User: What surface does this 81-residue minibinder cover on its target, a bacterial ChrR-like cupin domain-containing protein?

Target: MVAAEQKGNPKTASKETSKATAAAEHKILGPSDLTWGDAPPGLPAGAKMAVLAGDPGKKGPFTVRLQAPDGYKVAPHMHPTAENITVISGTFHLGTGDKFDESAGHEMTAGSFAVMPAGMKHFAWTTGETVMQIHGFGPFQIVYVNPVDDPRNVPRK

Starting binder: QANERFTDRQLEYRLNQARIIYEALKDNPDIDDEQFEHLSDFVLEFFDEFLAQDNVDPELRERWLELIREFIAFYRRRRRR

Predicted starting complex, target first:
């Protein structure tokens, strides 16, 4: 059986396809299979992220889950690529515009879905512990309307 | 009010954000006109913030001016299509 190269057997194909076609990789994940880490530094502290498919830091399709505590807030921001949001559990509130305004939010419960087009300014907060699934085309970048709201940006005195 | 004084670190932060947006626009040529204008408005606002600053580090200033030239040429080409 050393023909090692069965038909279609450049054995490296599957490893390289994961880099080039991460969303096409065969994968079945239950909730307990997810690997949770800290959310990227562009998001406020306290959220966790699990990567389901692809790599949100690279070009290509990706799918991630974010877990945020009760009262988690993200200030007005936009993404350079479209963001597709599905609420898995909890309650996610989503508003559009360049000012945080809780009276303008749209309540999203489990099963709700939203698309934020590239460049659309929006803000969000949670009620109760909330899990969202985000998919799109990376790199997944966040640009805040006001620089002081970016956790990565610390003003110098 | 719109033109707050920025440190060189804050200006470099904005330059990196502007580059990110510009690269995304180049990588997505089929983006619709509304999204194109939304993203471009961010970049143009960042240019205005930079242009309002005095005494910017010379190397940082040159990096900004290079990006401005590149983006404006790109922006005009897209709008003439």
């Amino acid at each position: 059986m050393v023909a090692a190269e069965q038909k279609g057997n450049p054995k490296t194909a599957s490893k390289e396809t994961s880099k080039a076609t991460a969303a096409a990789e065969h994968k079945i994940l239950g909730p307990s299979d997810l690997t949770w880490g800290d959310a990227p530094p562009g998001l406020p502290a306290g959220a966790k992220m699990a990567v389901l498919a692809g790599d949100p830091g690279k070009k290509g399709p990706f799918t991630v889950r974010l877990q945020a505590p009760d009262g988690y807030k993200v200030a007005p921001h936009m993404h350079p690529t479209a963001e597709n949001i599905t609420v898995i559990s909890g309650t996610f509130h989503l508003g559009t515009g360049d000012k945080f305004d809780e009276s303008a939010g749209h309540e999203m419960t489990a099963g709700s879905f939203a698309v934020m087009p590239a460049g659309m300014k929006h803000f969000a907060w949670t009620t109760g512990e909330t899990v969202m699934q985000i998919h799109g085309f990376g790199p997944f970048q966040i640009v805040y309307v006001n620089p002081v709201d970016d956790p990565r940006n610390v003003p110098r005195k | 009010q719109a033109n707050e004084r920025f440190t060189d670190r804050q200006l470099e932060y904005r330059l990196n954000q502007a580059r990110i947006i510009y690269e995304a626009l180049k990588d997505n040529p089929d983006i619709d006109d509304e999204q194109f204008e939304h993203l471009s408005d961010f970049v143009l606002e960042f240019f205005d913030e930079f242009l309002a600053q005095d005494n910017v580090d010379p190397e940082l200033r040159e990096r900004w001016l290079e990006l401005i030239r590149e983006f404006i040429a790109f922006y005009r080409r897209r709008r003439r299509r």

Reply: It covers mostly loops, where target Met78, Pro80 and Val143 offer nonpolar surface, along with a helical stretch around Pro147 and Asn153. The binder's first two helices make the contacts. All structures and binding outcomes here are computed, not measured. Each design is compared with the parent, the best design so far.

User: Binder Gln10 grazes target Asn153, while binder Tyr13 rests against Asn153 and hydrogen-bonds to target Asp150. In the model, do Q10M and Y13R tighten or loosen the complex?

Reply: They tighten the modelled complex, and both carry forward. Met10 packs against target Pro147 and Asn153. Arg13 hydrogen-bonds to Asn153 and the backbone of target Arg152, despite the like charge. Either substitution could explain the gain.

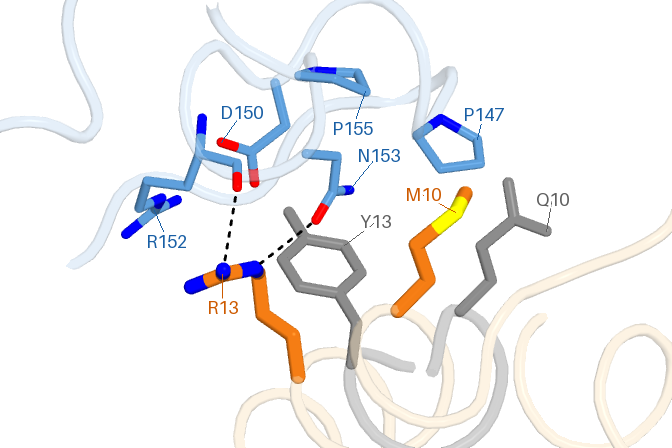
Q10M and Y13R near target Pro147, Asp150, Arg152 and Asn153, with old side chains gray, new ones orange and target residues blue. Only one of the repeated predictions is pictured each time, with dashes for its possible hydrogen bonds; the text follows the consensus of the predictions, so the two can differ.

User: Binder Glu4, in a loop, has no steady contact; Arg14, in helix 1, hydrogen-bonds to the backbone of target Tyr144 and Val145 and touches Pro147. Would E4R with R14Q strengthen binding?

Reply: No, predicted binding stays about the same, and the parent stands. Both new residues only brush target Pro147. Binder Gln17 gains a hydrogen bond to the target Ile142 backbone, perhaps offsetting those lost.

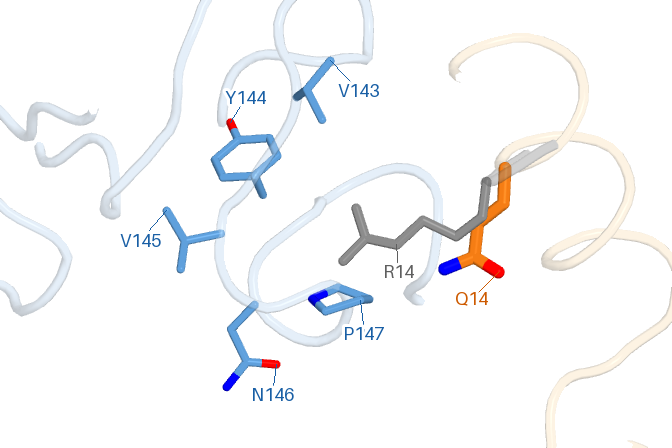
R14Q beside target Tyr144, Val145 and Pro147.

User: Binder Gln17 lies against target Val143, and Glu45, in binder helix 2, skims target Lys121. How would Q17L and E45Q change engagement?

Reply: They weaken predicted engagement. Leu17 still meets Val143, and Gln45 grazes target Val145. The contacts leave this unexplained, though losing polarity at 17 or a negative charge near Lys121 might matter.

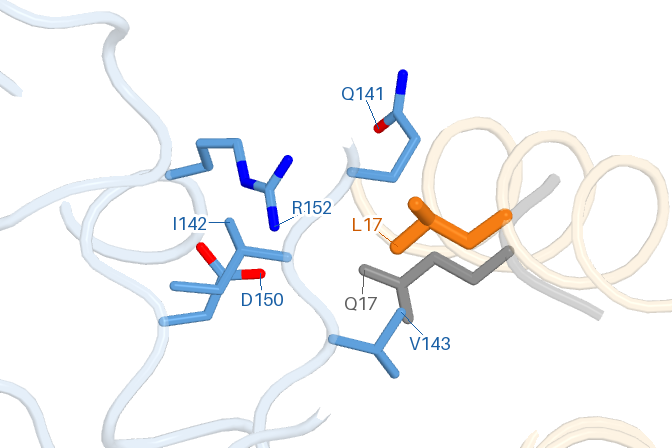
Q17L near target Ile142, Val143 and Asp150.

User: Ala24, in binder helix 1, just reaches target Pro80. Does binding get worse or better with A24V?

Reply: Better, the prediction says, and A24V joins the parent. Val24 packs against target Thr81, so the larger, branched side chain probably fills space that alanine leaves open.

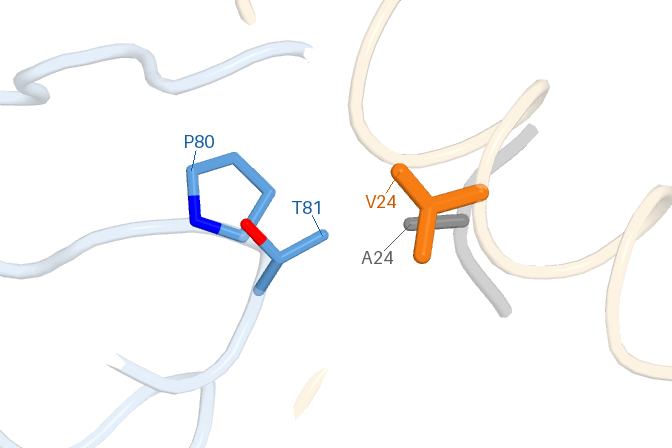
A24V beside target Pro80 and Thr81.

User: Binder Arg14 holds the target backbone, and Phe42, in binder helix 2, covers target Met78, Gly119 and Lys121. Which way do R14K and F42Y shift affinity?

Reply: Sharply downward in the prediction, with no reliable bound arrangement to inspect. Lysine may not reproduce arginine's hydrogen bonds, or tyrosine's hydroxyl may be costly to bury; the effects cannot be separated.

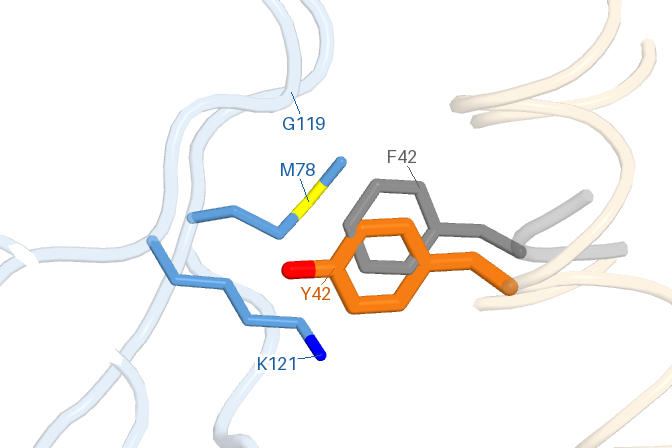
F42Y with target Met78, Gly119 and Lys121.

User: Binder Arg13 now has a salt bridge to target Asp150, besides its bonds to Arg152 and Asn153. Which binds more tightly, the R13A design or the parent?

Reply: The parent is predicted to. Ala13 only brushes target Asn153, apparently too short and nonpolar for this patch. A new hydrogen bond from binder Gln17 to Asp150 does not make up the loss.

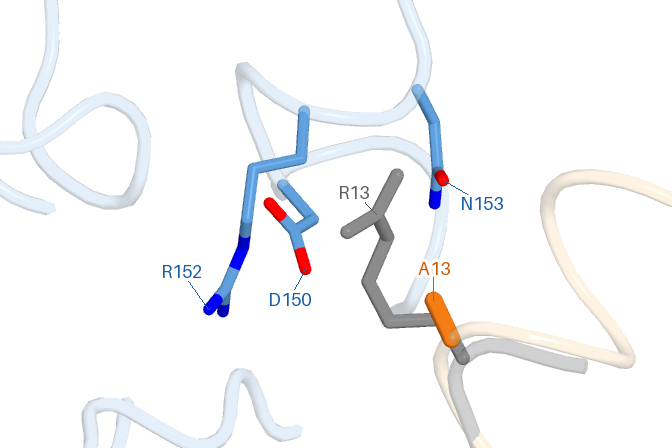
R13A facing target Asp150, Arg152 and Asn153.

User: Binder Gln17 touches target Val143, and binder Val24 touches target Thr81. Do Q17W and V24F tighten or loosen the modelled complex?

Reply: They loosen it greatly, and the model cannot place the binder with confidence. One or both aromatic side chains may be too bulky for helix 1 to settle against the target.

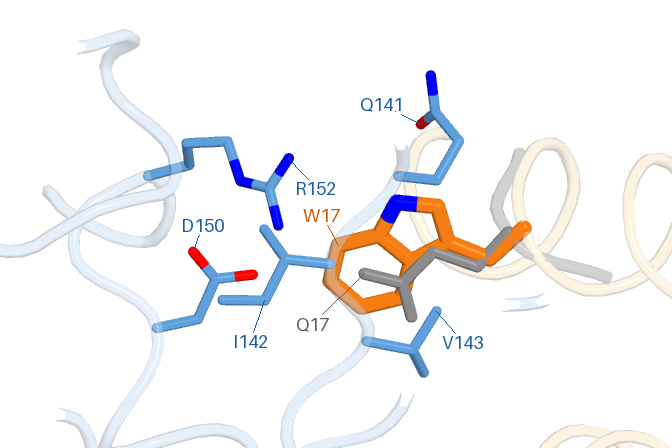
Q17W with target Ile142, Val143 and Asp150.

User: Binder Leu25 makes no steady contact, while binder His38 touches target Gly119 and hydrogen-bonds to its backbone. With L25Q and H38D, would binding get stronger?

Reply: Yes, it is predicted to, and both are kept. Gln25 stays off the target, and Asp38 touches Gly119 without the hydrogen bond. Binder Leu39 regains target Met78 and Gly119, and binder Phe42 regains target Val143. Better seating of helix 2 may outweigh the losses, which include binder Arg13's salt bridge and its bond to the target backbone.

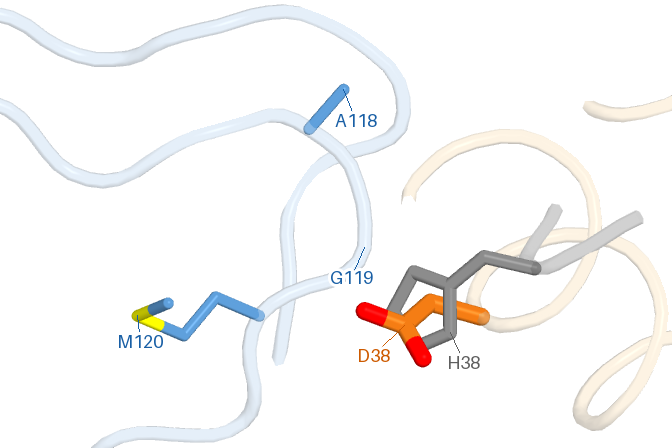
H38D beside target Ala118, Gly119 and Met120.

User: Ile21, in binder helix 1, sits against target Met78 and Pro80. How would I21A change engagement?

Reply: It weakens predicted engagement greatly. Ala21 loses Met78 and scarcely reaches Pro80. As a lone substitution, this is good evidence that the patch needs substantial nonpolar bulk.

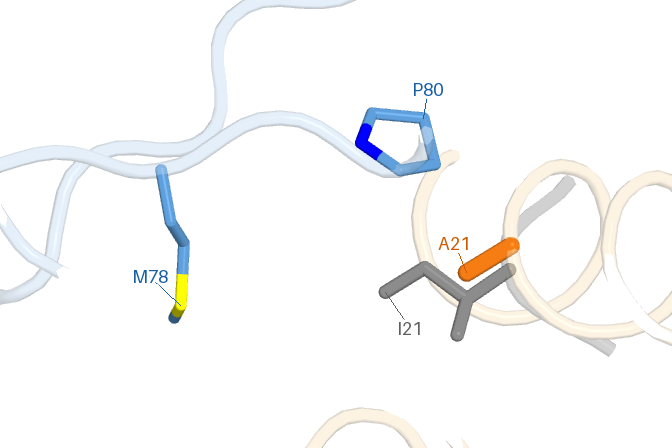
I21A opposite target Met78 and Pro80.

User: Binder Arg14 bonds to the target backbone at Tyr144 and Val145, and binder Glu49 grazes target Pro147. Is binding worse or better with R14P and E49D?

Reply: Worse, by the prediction. Neither new residue keeps a steady contact, and the binder shifts. Proline cannot donate arginine's hydrogen bonds and may distort helix 1, though the shorter Asp49 could contribute.

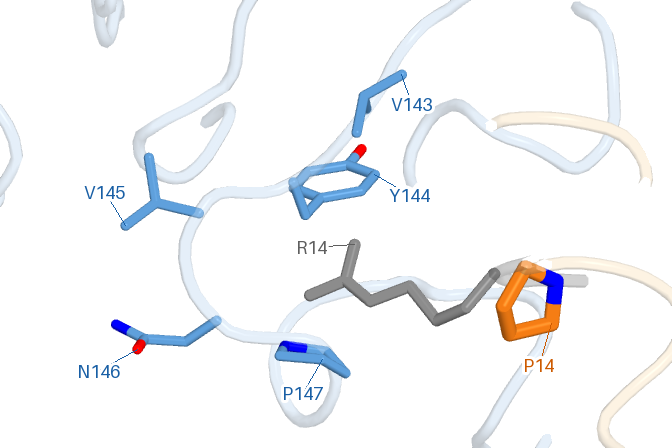
R14P near target Tyr144, Val145 and Pro147.

User: Binder Val24 now rests on both Pro80 and Thr81 of the target. Predict the direction in which V24Q shifts affinity.

Reply: Downward; affinity is expected to drop. Gln24 only skims target Pro80, Thr81 and Pro139. A flexible polar chain probably fits this spot less snugly than compact valine.

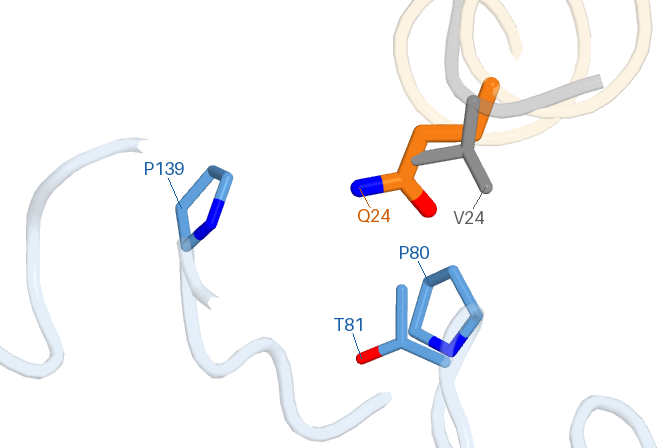
V24Q near target Pro80, Thr81 and Pro139.

User: Binder Met10 contacts target Asn153, and binder Asp27 forms a salt bridge with target Lys59. Which binds more tightly, the design with M10L and D27E or the parent?

Reply: The parent, in the model. Glu27 keeps the bridge, but Leu10 hardly reaches Asn153. Binder Phe6 leaves target Pro147, and binder Arg14 loses its bonds to the target backbone. That suggests trouble around position 10, without clearing D27E.

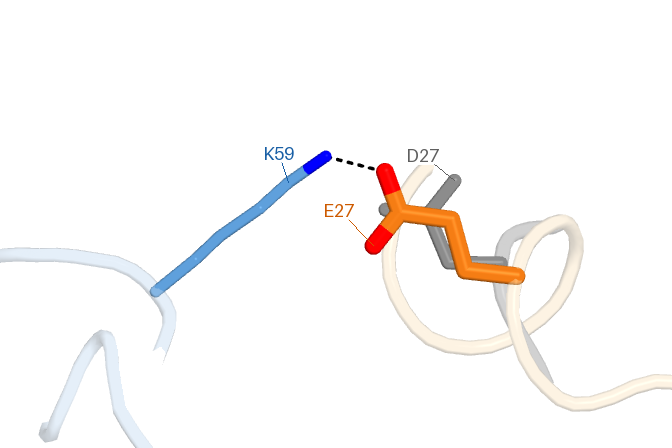
D27E beside target Lys59.

User: Binder Ile20 meets target Pro80 and Gln141, a helical turn from binder Val24 on target Pro80 and Thr81. Do I20T and V24K tighten or loosen the complex?

Reply: They loosen the modelled complex considerably. Lys24 retains both contacts, but Thr20 only brushes Gln141, and binder Ile21 loses Pro80. Less nonpolar cover around that proline is a plausible cause.

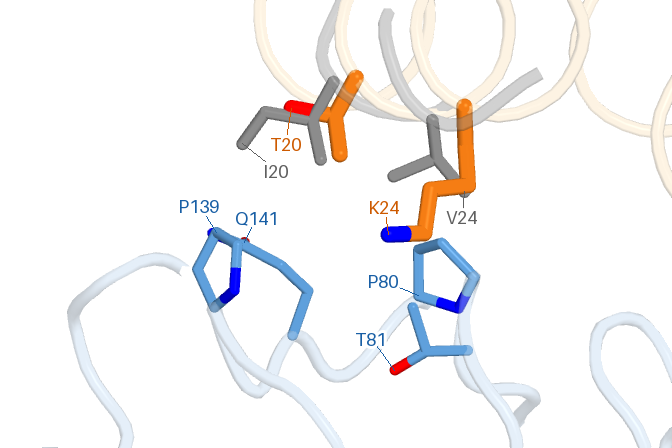
I20T and V24K around target Pro80, Thr81, Pro139 and Gln141.

User: Binder Asp27 pairs with target Lys59, and binder Leu39 nestles among target Met78, Pro80, Ala118 and Gly119. Would D27E with L39Y strengthen binding?

Reply: No, predicted binding is far weaker. Tyr39 hydrogen-bonds to the Pro80 backbone but loses Met78 and Gly119, and Glu27 scarcely reaches Lys59. Binder Ile21 and Val24 both lose Pro80, suggesting that the larger ring crowds helix 1 away.

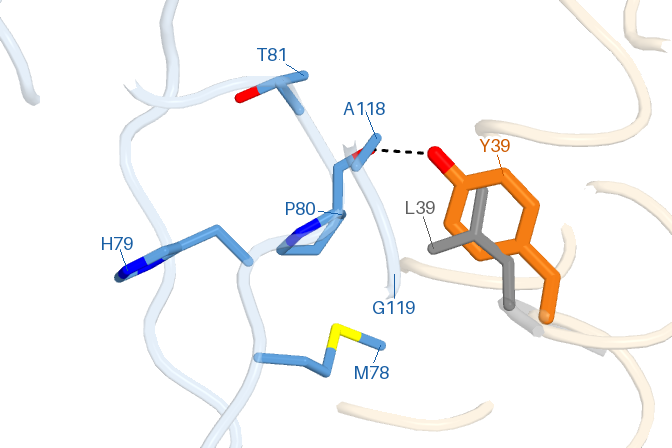
L39Y among target Met78, Pro80, Ala118 and Gly119.

User: Binder Gln35 grazes target Pro117 and Ala118, while binder Phe42 spans target Met78, Lys121, Val143 and Val145. How would Q35Y and F42I change engagement?

Reply: They weaken it severely in the prediction. Tyr35 packs against Pro117, but Ile42 keeps only Met78, which binder Ile21 and Leu39 both lose. Isoleucine probably lacks the reach of the flat phenyl ring, although Q35Y may share the blame.

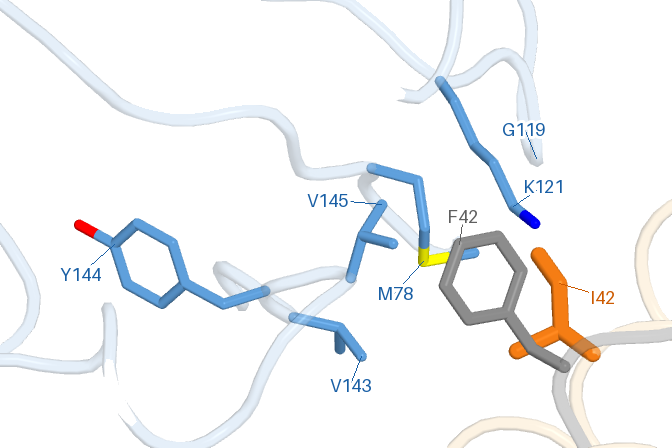
F42I with target Met78, Lys121, Val143 and Val145.

User: Binder Gln35 lightly touches target Pro117 and Ala118, and Trp64, in binder helix 3, has no steady contact. Is binding worse or better with Q35E and W64Y?

Reply: Better, according to the model, and both enter the parent. Glu35 settles against Pro117, while Tyr64 stays off the target. The firmer contact may help, but so might a change within the binder's own fold.

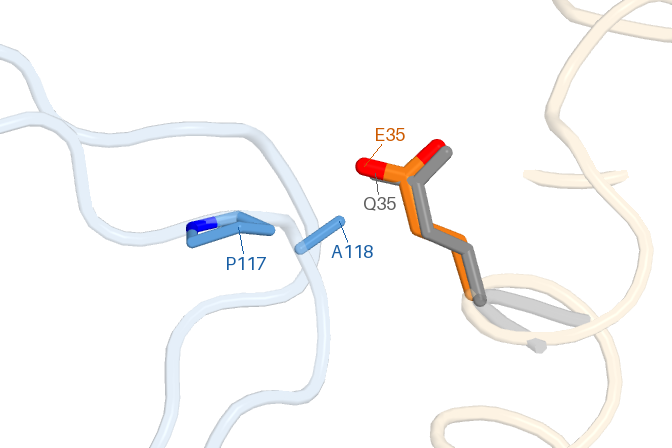
Q35E beside target Pro117 and Ala118.

User: Binder Gln17 leans on target Val143, and Ile31, in a binder loop, has no lasting contact. Which way do Q17L and I31L move affinity?

Reply: Predicted affinity falls steeply, and no dependable placement emerges. Both designs containing Q17L do worse, which casts suspicion on leucine there, but neither isolates it.

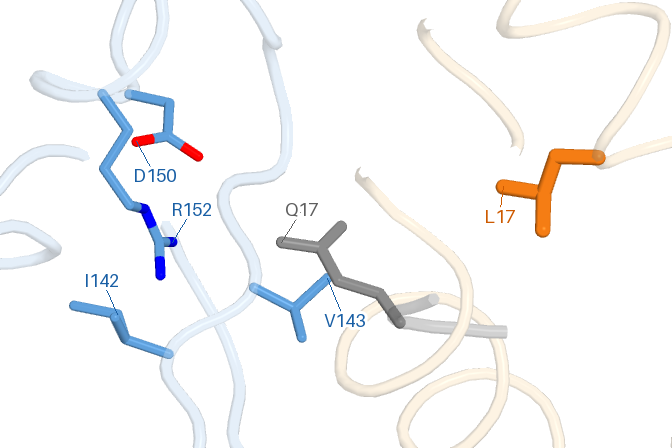
Q17L, laid onto the earlier design's pose, near target Ile142, Val143, Asp150 and Arg152.

User: Neither Arg19 in binder helix 1 nor Glu66 in helix 3 steadily touches the target. Which binds more tightly, the design with R19E and E66K or the parent?

Reply: Neither; they are predicted to be about equivalent, so the parent stays. Both positions remain outside the interface, which probably explains why reversing their charges matters little. Binder Glu35 gains a hydrogen bond to the target Ala118 backbone without evident benefit.

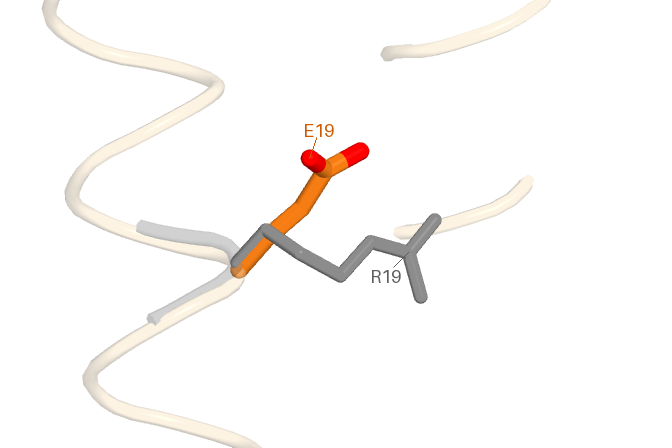
R19E, with no target residue close enough to be drawn.

User: Which design is best overall?

Reply: The one carrying Q10M, Y13R, A24V, L25Q, Q35E, H38D and W64Y. It is predicted to bind far better than the starting binder, and its interface is modelled with confidence.

Final binder: QANERFTDRMLERRLNQARIIYEVQKDNPDIDDEEFEDLSDFVLEFFDEFLAQDNVDPELRERYLELIREFIAFYRRRRRR

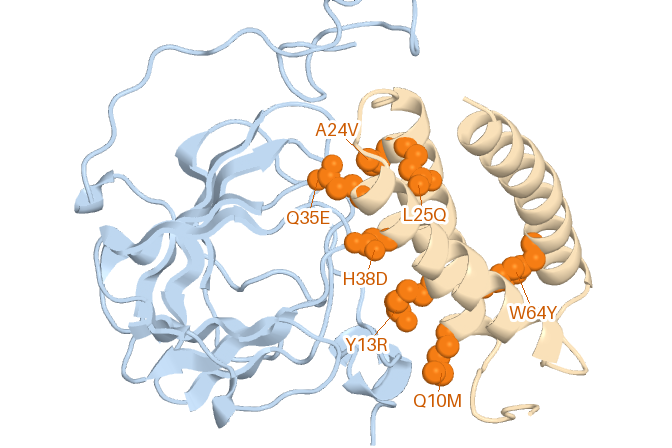
The whole final complex, with the target pale blue, the binder pale orange and side chains that differ from the start as orange spheres.

User: What does this target want from a binder?

Reply: The predictions favor closely fitted nonpolar side chains over target Met78, Pro80, Thr81 and Val143. The clearest cases are a sizeable aliphatic residue at binder position 21 and compact valine at 24, which beats both alanine and glutamine. Paired substitutions also support keeping binder Ile20, Leu39 and Phe42.

Around that core, they favor long hydrogen-bond donors: binder Arg13 toward target Asn153 and, less certainly, binder Arg14 toward the target backbone, since one design with glutamine there holds level. The best design also sets binder Met10 against target Pro147 and Asn153, binder Gln17 against target Val143, and binder Asp27 against target Lys59. Its acidic Glu35 and Asp38 lie beside target Pro117 and Gly119. None of these five is tested alone.

The predictions argue against trimming binder positions 13 or 21 to alanine. With the caution that paired substitutions require, they also disfavor proline at 14, leucine or tryptophan at 17, aromatic rings at 24 or 39, and added polarity in the core. A new hydrogen bond appears to be a poor trade for lost packing around target Met78 and Pro80.